Reshaping a minibinder on a helix-turn-helix protein

The surface this binder covers is mostly helical, with nonpolar and aromatic patches set among charged side chains and short loops. It belongs to a helix-turn-helix domain-containing protein from Enterobacteriaceae. All structures and binding effects described here come from computation, and none from experiment.

Target sequence: MMEKISYVKDLISWIDENLDERLTLDTITIKSGYSKWYLQLVFKQVQGVSLGSYVRTRRLTEAARELQSGDHSILDIALKYHFDCQQSFTRAFKREFAMTPGTFRKTAKVWSRASAQFPIVHSALSCHPAATQ

Starting binder, 93 residues: NNFKKNLTPFQQHLLDSLKLYLEVQLNVLENGLMEIKEIKKYIEKYVKRIAKHFPEEFRKFLLSFAEKFSTQAKDKEEAKKIIKEFLEELEKQ

Co-folded model of the target and the binder:
């Protein structure tokens, strides 16, 4: 257990430094040296959350920080963190933070400085659902 | 300090995310961007989801906030007060 805990902590440090890169199971598996199955099992055992959920949560948090502090478009932020489309990003973000990315930027910038406001944009037809095939 | 001792990296990130989330919820409340019943639902869900990742004493602390907010945030001013008091207590940890 302690050996597994230390290993997962090192993996997390690497993931956190590479959130804007394509983090597939293959990429993470190569870094870890474990099989894909064992990696996911150990990660969930140690952290109490699936590896995929960890990466998504961290990406949404960093996207929120960029919305708060920067002026990159919502689409650019969504693509930076490897969401399939703006709508998929907006749905995940709203589930996590209870507001759209546009509204989040507007409200968060009231805390810091001059407002740069974007209309809330819903692009429902831009998503690629898994069942399209 | 008592609660922050020996937290995992994931737990530390969850605390940072919780602070950001609640600060944003204060803005939502202040600017009337969402009805309080929806804010209650999302705060309760978010806090309960992350609380399971913490040691028992810290988990109880987080869950007591969620319970207090869910039951006592009757209007905007009460909701803001409950969140602000929790954020102050969280900073002391």
């Amino acid at each position: 257990m302690m050996e597994k805990i230390s290993y997962v902590k090192d993996l997390i440090s690497w993931i956190d430094e590479n959130l804007d890169e394509r983090l597939t199971l293959d990429t993470i598996t190569i870094k870890s040296g474990y099989s894909k199955w064992y990696l996911q099992l150990v990660f969930k055992q140690v952290q109490g959350v699936s590896l995929g959920s960890y990466v998504r949560t961290r990406r949404l948090t960093e996207a929120a920080r960029e919305l708060q502090s920067g002026d990159h478009s919502i689409l650019d932020i969504a693509l930076k963190y490897h969401f399939d489309c703006q709508q998929s990003f907006t749905r995940a973000f709203k589930r996590e933070f209870a507001m759209t990315p546009g509204t989040f930027r507007k409200t968060a910038k009231v805390w810091s400085r001059a407002s740069a406001q974007f209309p809330i944009v819903h692009s429902a037809l831009s998503c690629h659902p898994a069942a399209t095939q | 300090n008592n609660f922050k001792k020996n937290l995992t990296p994931f737990q530390q990130h969850l605390l940072d995310s919780l602070k950001l989330y609640l600060e944003v919820q204060l803005n939502v409340l202040e600017n009337g961007l969402m009805e309080i019943k929806e804010i209650k639902k999302y705060i309760e869900k978010y806090v309960k989801r992350i609380a399971k990742h913490f040691p028992e004493e810290f988990r109880k602390f987080l869950l007591s906030f969620a319970e207090k907010f869910s039951t006592q945030a009757k209007d905007k001013e009460e909701a803001k007060k409950i969140i602000k008091e929790f954020l102050e207590e969280l900073e002391k940890q």

The binder lays its second helix along the target, with further contacts from the following loop and third helix. Each variant is built on the best design so far and compared with it.

1. Methionine in place of both Phe10 and Arg49 is predicted to impair binding severely. In the starting binder, Phe10 on the second helix rests against the target's Val49 and Tyr54, while Arg49 on the third forms a salt bridge with the target's Glu96. The variant has no reliable placement, and losing either the ring or the charge could be responsible.

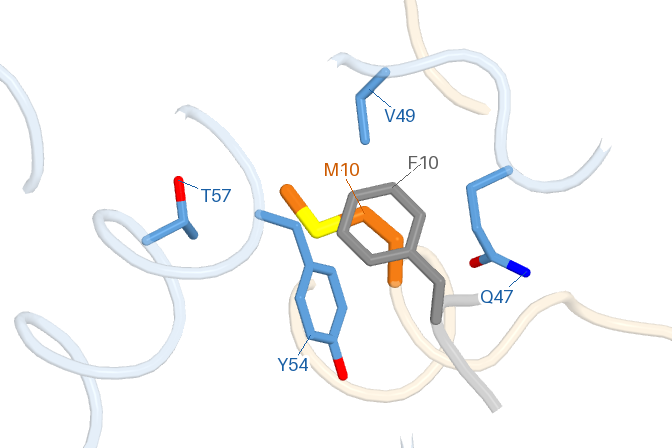
Methionine in place of Phe10 near Gln47, Val49, Tyr54 and Thr57, with the old side chain gray, the new one orange and target residues blue. In every panel, a dashed line is a polar contact in that particular model; some don't hold up in repeat predictions, and the text doesn't count them.

2. Arginine in place of Glu23 and phenylalanine in place of Val24, both on the second helix, leave predicted binding about level. The ring keeps valine's contacts with the target's Met99 and Phe104 and adds Thr107 and Ala108, but position 23 loses the target's Trp111. Gains and losses may cancel, and the starting design stays.

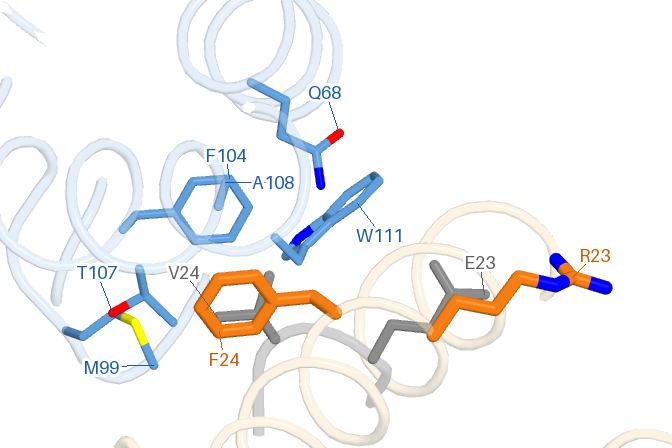
Arginine in place of Glu23 and phenylalanine in place of Val24, with target Met99, Phe104, Thr107, Ala108 and Trp111.

3. With glutamate in place of both Tyr21 and Leu26, predicted binding falls sharply. These second-helix residues had leaned on the target's Phe97 and Trp111, respectively, and now no convincing complex emerges. Charged carboxylates are probably poor partners for those aromatic rings.

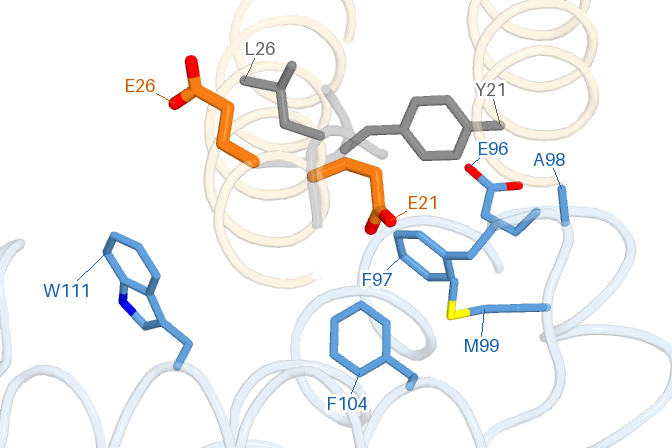
Glutamate in place of Tyr21 and Leu26, near target Phe97 and Trp111.

4. Glutamate in place of Pro9 and tyrosine in place of Phe10 are predicted to improve binding greatly. Proline only grazed the target's Ile12, whereas glutamate lies against Lys9 and Ile12 and hydrogen-bonds to Gln47 through side chain and backbone. Tyrosine keeps the target's Val49 and Tyr54, adds Thr57, and also bonds to Gln47 through its backbone. The start of the second helix seems better anchored, and both substitutions carry forward.

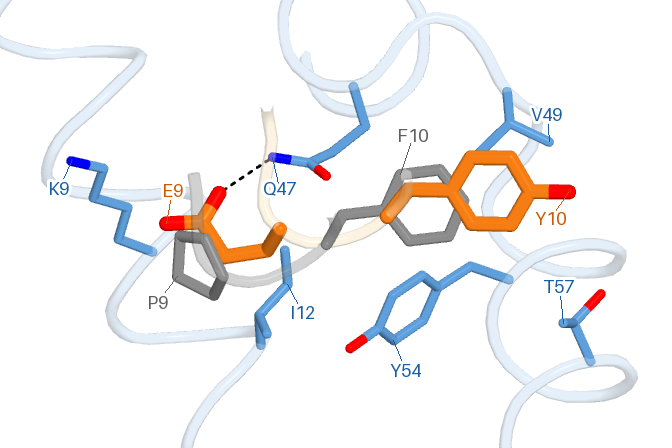
Glutamate in place of Pro9 and tyrosine in place of Phe10, with target Lys9, Ile12, Gln47, Val49, Tyr54 and Thr57.

5. Phenylalanine in place of Asn31 and glutamine in place of Arg49 are predicted to impair binding. The new ring, late in the second helix, reaches the target's Trp111. Neutral glutamine, however, gives up arginine's salt bridge and hydrogen bond to the target's Glu96, which plausibly outweighs that gain.

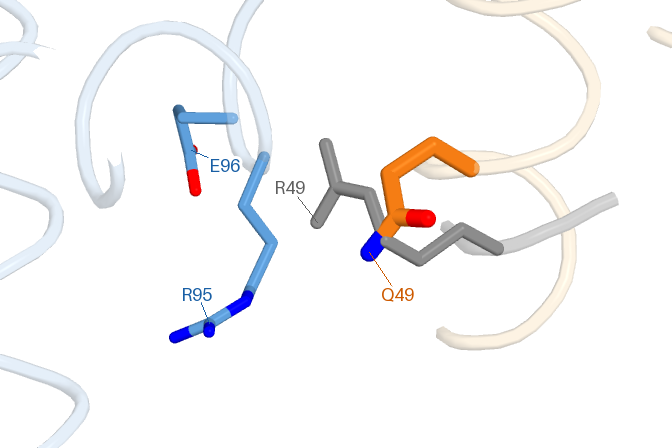
Glutamine in place of Arg49, beside target Arg95 and Glu96.

6. Predicted binding also declines with glutamine in place of Leu20 and phenylalanine in place of Asn27. Position 20 trades nonpolar contact with the target's Phe104 for a hydrogen bond to Gln68. Position 27 trades a bond to the target's Thr107 backbone for contact with Val110, Trp111 and Ala114. The original chemistry appears better matched at one or both second-helix sites.

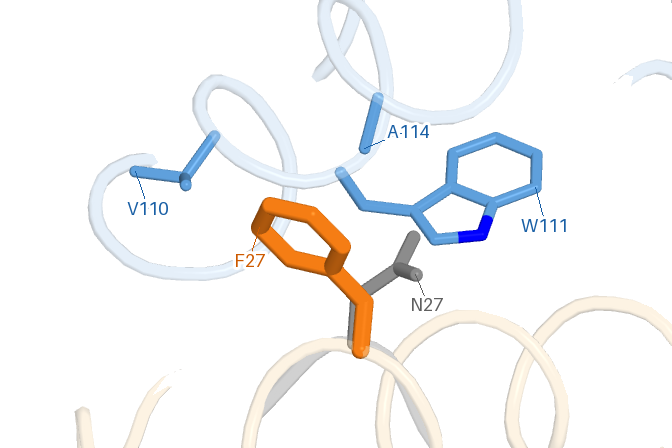
Phenylalanine in place of Asn27 near target Val110, Trp111 and Ala114, with the old binder overlaid on the new pose.

7. Leucine in place of Glu9, together with glutamate in place of Tyr46, is predicted to impair binding badly. The model no longer settles on a docking position. Leucine cannot make glutamate's side-chain bond to the target's Gln47. On the third helix, tyrosine lay against the target's Glu96 and Phe97, where an acid may be repelled.

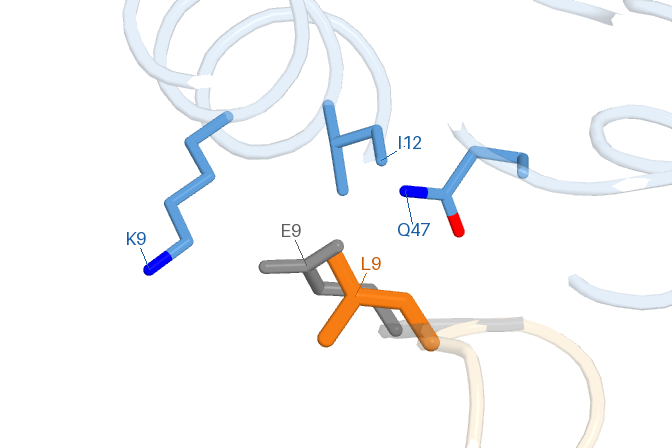
Leucine in place of Glu9, with target Lys9, Ile12 and Gln47.

8. Glutamate in place of Met34 and arginine in place of Tyr42 are predicted to improve binding. The loop methionine only brushed the target, and glutamate makes no lasting contact. On the third helix, arginine keeps tyrosine's contact with the target's Ala98 and adds Met99, perhaps helped by its long, flexible chain. Their separate contributions are unknown, and both are kept.

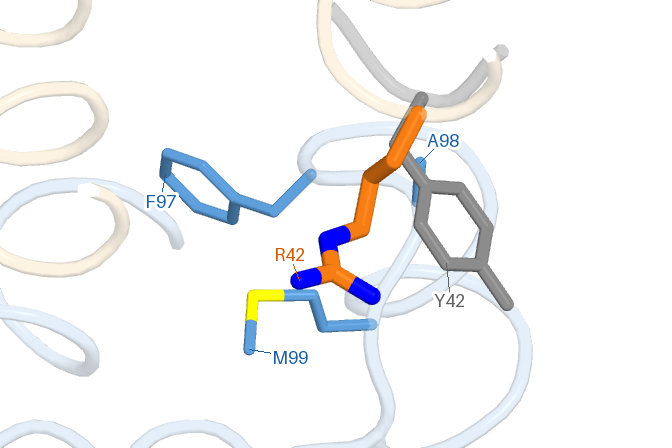
Arginine in place of Tyr42, beside target Phe97, Ala98 and Met99.

9. For lysine in place of Leu14 and tryptophan in place of Asp16, the prediction is weaker binding. Both second-helix positions had little contact before. Lysine now pairs with the target's Glu96 and tryptophan reaches Cys127, His128 and Pro129. But the binder shifts, and its Leu33, Arg42 and Tyr46 each lose a contact, so the additions seem to disturb the existing fit.

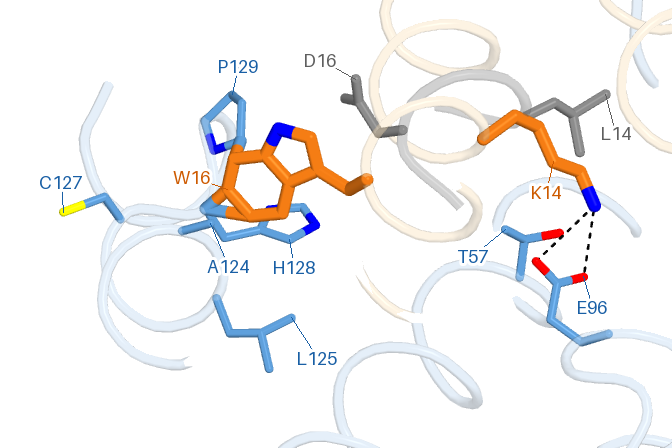
Lysine in place of Leu14 and tryptophan in place of Asp16, with target Thr57, Glu96, Cys127, His128 and Pro129.

10. Asparagine in place of His13 and arginine in place of Ser17 are predicted to impair binding. Histidine, on the second helix, hydrogen-bonded to the target's Asp16, Tyr54 and Arg58. Asparagine still touches Arg58 but bonds instead to Thr61, formerly serine's partner. Arginine gains a salt bridge to the target's Glu96, apparently too little to make up for the lost network.

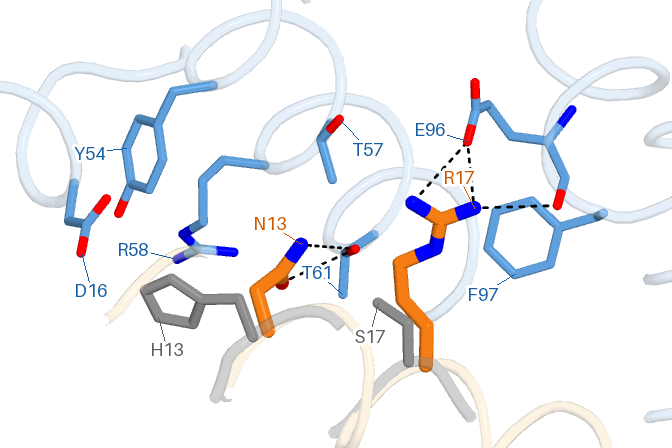
Asparagine in place of His13 and arginine in place of Ser17, with target Asp16, Tyr54, Arg58, Thr61 and Glu96.

11. Isoleucine in place of Val24 and methionine in place of Val28 bring a large predicted loss of binding. Position 24 keeps the target's Phe104 and Ala108 while exchanging Met99 for Thr107, and position 28 still touches Thr107. Crowding along the second helix is possible, but these modest contact changes do not explain so large a drop.

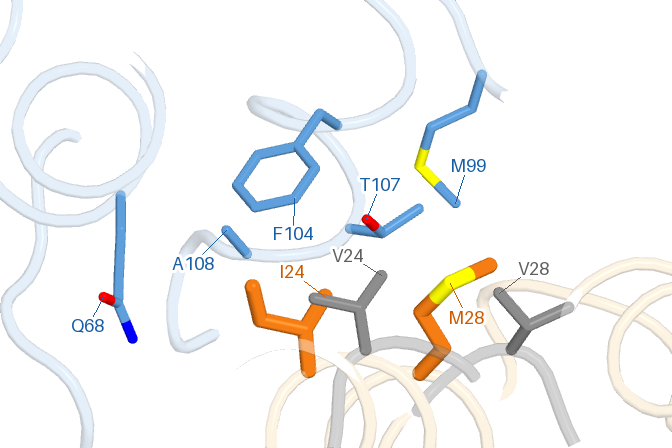
Isoleucine in place of Val24 and methionine in place of Val28, with target Met99, Phe104, Thr107 and Ala108.

12. Tryptophan in place of Tyr10 and tyrosine in place of Asn27 are predicted to impair binding greatly. Tryptophan meets the same target residues as before. Position 27 gains contact with the target's Val110 but loses its bond to the Thr107 backbone, as it did with phenylalanine. That suggests the bond matters, although tryptophan's bulk may also contribute.

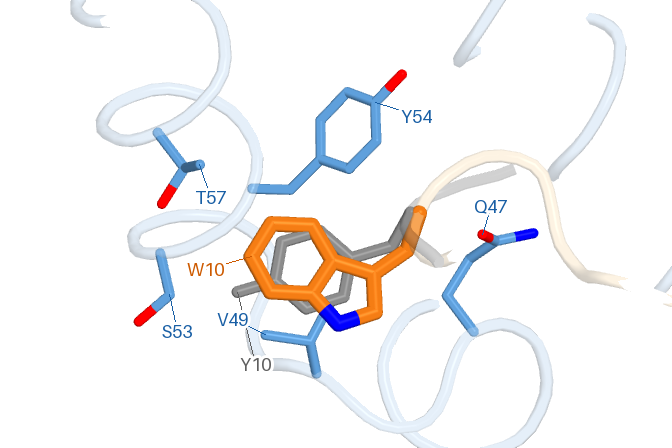
Tryptophan in place of Tyr10, with target Gln47, Val49, Tyr54 and Thr57.

13. Binding is predicted to weaken with glutamine in place of Glu9 and tryptophan in place of Glu30. Glutamine preserves the bonds to the target's Gln47 but loses the salt bridge that glutamate makes with Lys9 in the best design so far. The missing charge may cost more than tryptophan earns by reaching from the second helix to the target's Phe118.

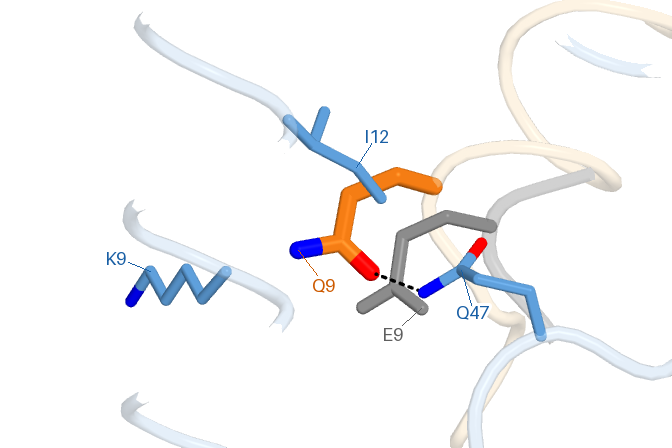
Glutamine in place of Glu9, with target Lys9, Ile12 and Gln47.

14. Isoleucine in place of Tyr10 and asparagine in place of Glu30 are likewise predicted to impair binding. Isoleucine retains tyrosine's partners and position 30 stays off the target, so the direct contacts offer no explanation. Elsewhere, the binder's Ser17 loses its bond to Thr61 and its Arg49 sits close to the target's like-charged Arg95, which may be unfavorable.

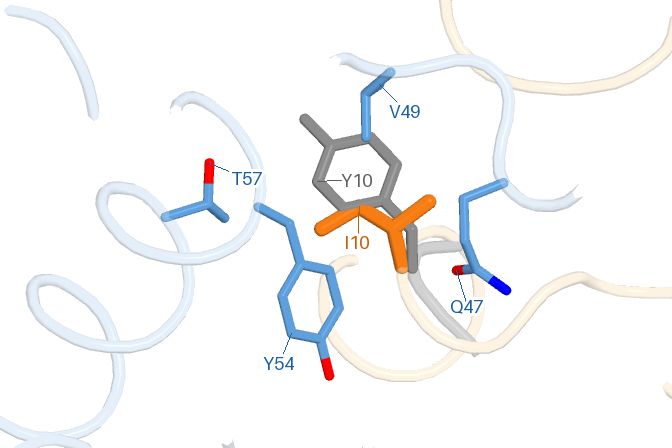
Isoleucine in place of Tyr10, with target Gln47, Val49, Tyr54 and Thr57.

15. Aspartate in place of Glu30 and isoleucine in place of Leu33 make little difference to predicted binding. Neither acid holds the target, and the loop isoleucine drops leucine's contact with the target's Thr107, which therefore seems dispensable. The pair is not retained.

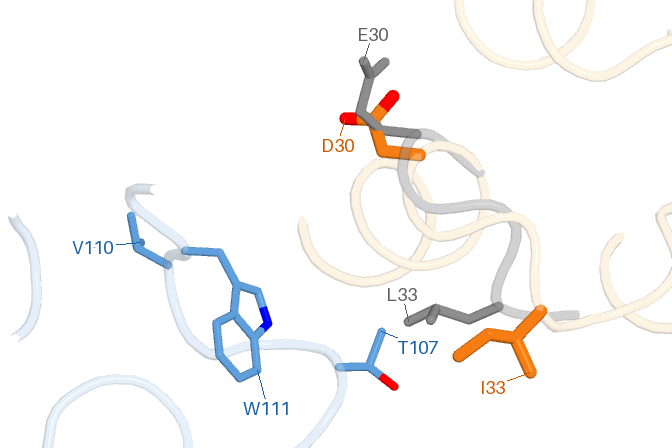
Aspartate in place of Glu30 and isoleucine in place of Leu33, near target Thr107, Val110 and Trp111.

16. With aspartate in place of Glu9 and arginine in place of Gln25, binding is expected to suffer. Position 25, on the second helix, remains at the fringe of the interface. Aspartate keeps the charge and the bonds to the target's Gln47 but no longer reaches Lys9, suggesting that length matters too.

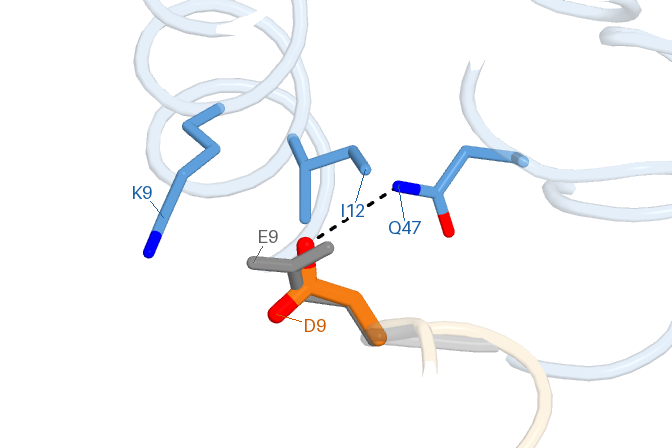
Aspartate in place of Glu9, with target Lys9, Ile12 and Gln47.

17. Alanine in place of Ser17 and glycine in place of Val28 are predicted to improve binding. Alanine replaces a hydrogen bond to the target's Thr61 with simple packing, glycine largely withdraws from Thr107, and the binder's Lys45 gains contact with the target's Ala98. Alanine's preference for helices or extra room at position 28 might help, though the contacts give no clear reason. Both substitutions carry forward.

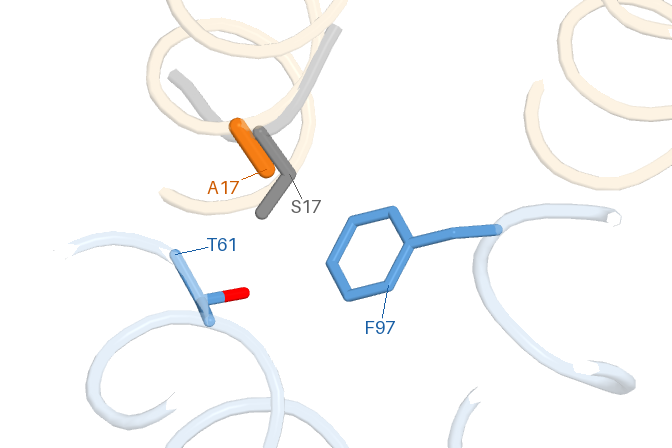
Alanine in place of Ser17, beside target Thr61 and Phe97.

18. Tyrosine in place of Glu9 and leucine in place of Arg42 are predicted to impair binding. Tyrosine still lies against the target's Lys9 and Ile12 but loses the side-chain bond to Gln47. Leucine keeps the target's Ala98 without reaching Met99, and the binder's Tyr21 loses its bond to the Phe97 backbone. Any of these losses could contribute.

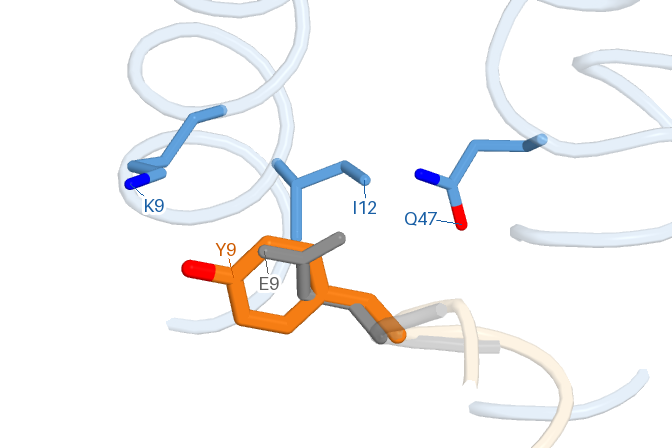
Tyrosine in place of Glu9, with target Lys9, Ile12 and Gln47.

The best design overall is variant 17, which is predicted to bind far better than the start, with a confidently modelled interface. Its substitutions give it Glu9, Tyr10, Ala17, Gly28, Glu34 and Arg42.

Final binder: NNFKKNLTEYQQHLLDALKLYLEVQLNGLENGLEEIKEIKKRIEKYVKRIAKHFPEEFRKFLLSFAEKFSTQAKDKEEAKKIIKEFLEELEKQ

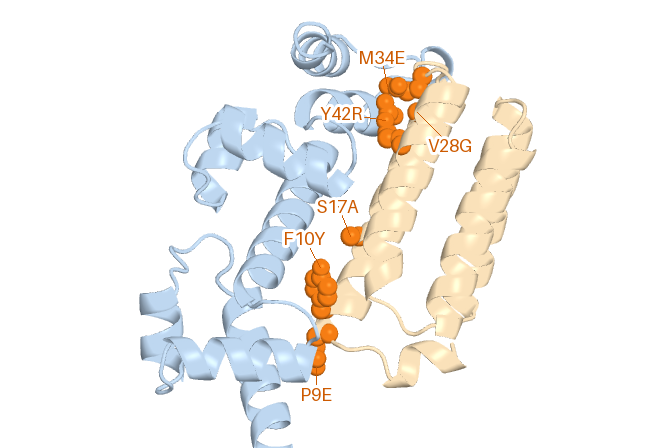
The final complex, with the target pale blue, the binder pale orange and side chains that differ from the start shown as orange spheres.

What does this target want from a binder? Substitutions came in pairs, so preferences at single positions are inferences. Early in the second helix, the predictions favor glutamate at 9 for the target's Lys9 and Gln47, tyrosine at 10 against Val49 and Tyr54, and histidine at 13 bonding to Asp16 and Tyr54. Further along, they favor nonpolar or aromatic side chains at 20, 21 and 24 over the target's Phe97, Met99 and Phe104, asparagine at 27 for the Thr107 backbone, and small residues at 17 and 28. On the third helix, they favor arginine at 42 along the target's Ala98 and Met99, tyrosine at 46 against Phe97, and arginine at 49 for Glu96.

The predictions argue against acids in place of Tyr21 or Tyr46, a neutral residue at 49, changes to the charge or length of Glu9, and rings at 27. Bulky additions that reach the target's tail bring new contacts, but no variant carrying them is predicted to bind better.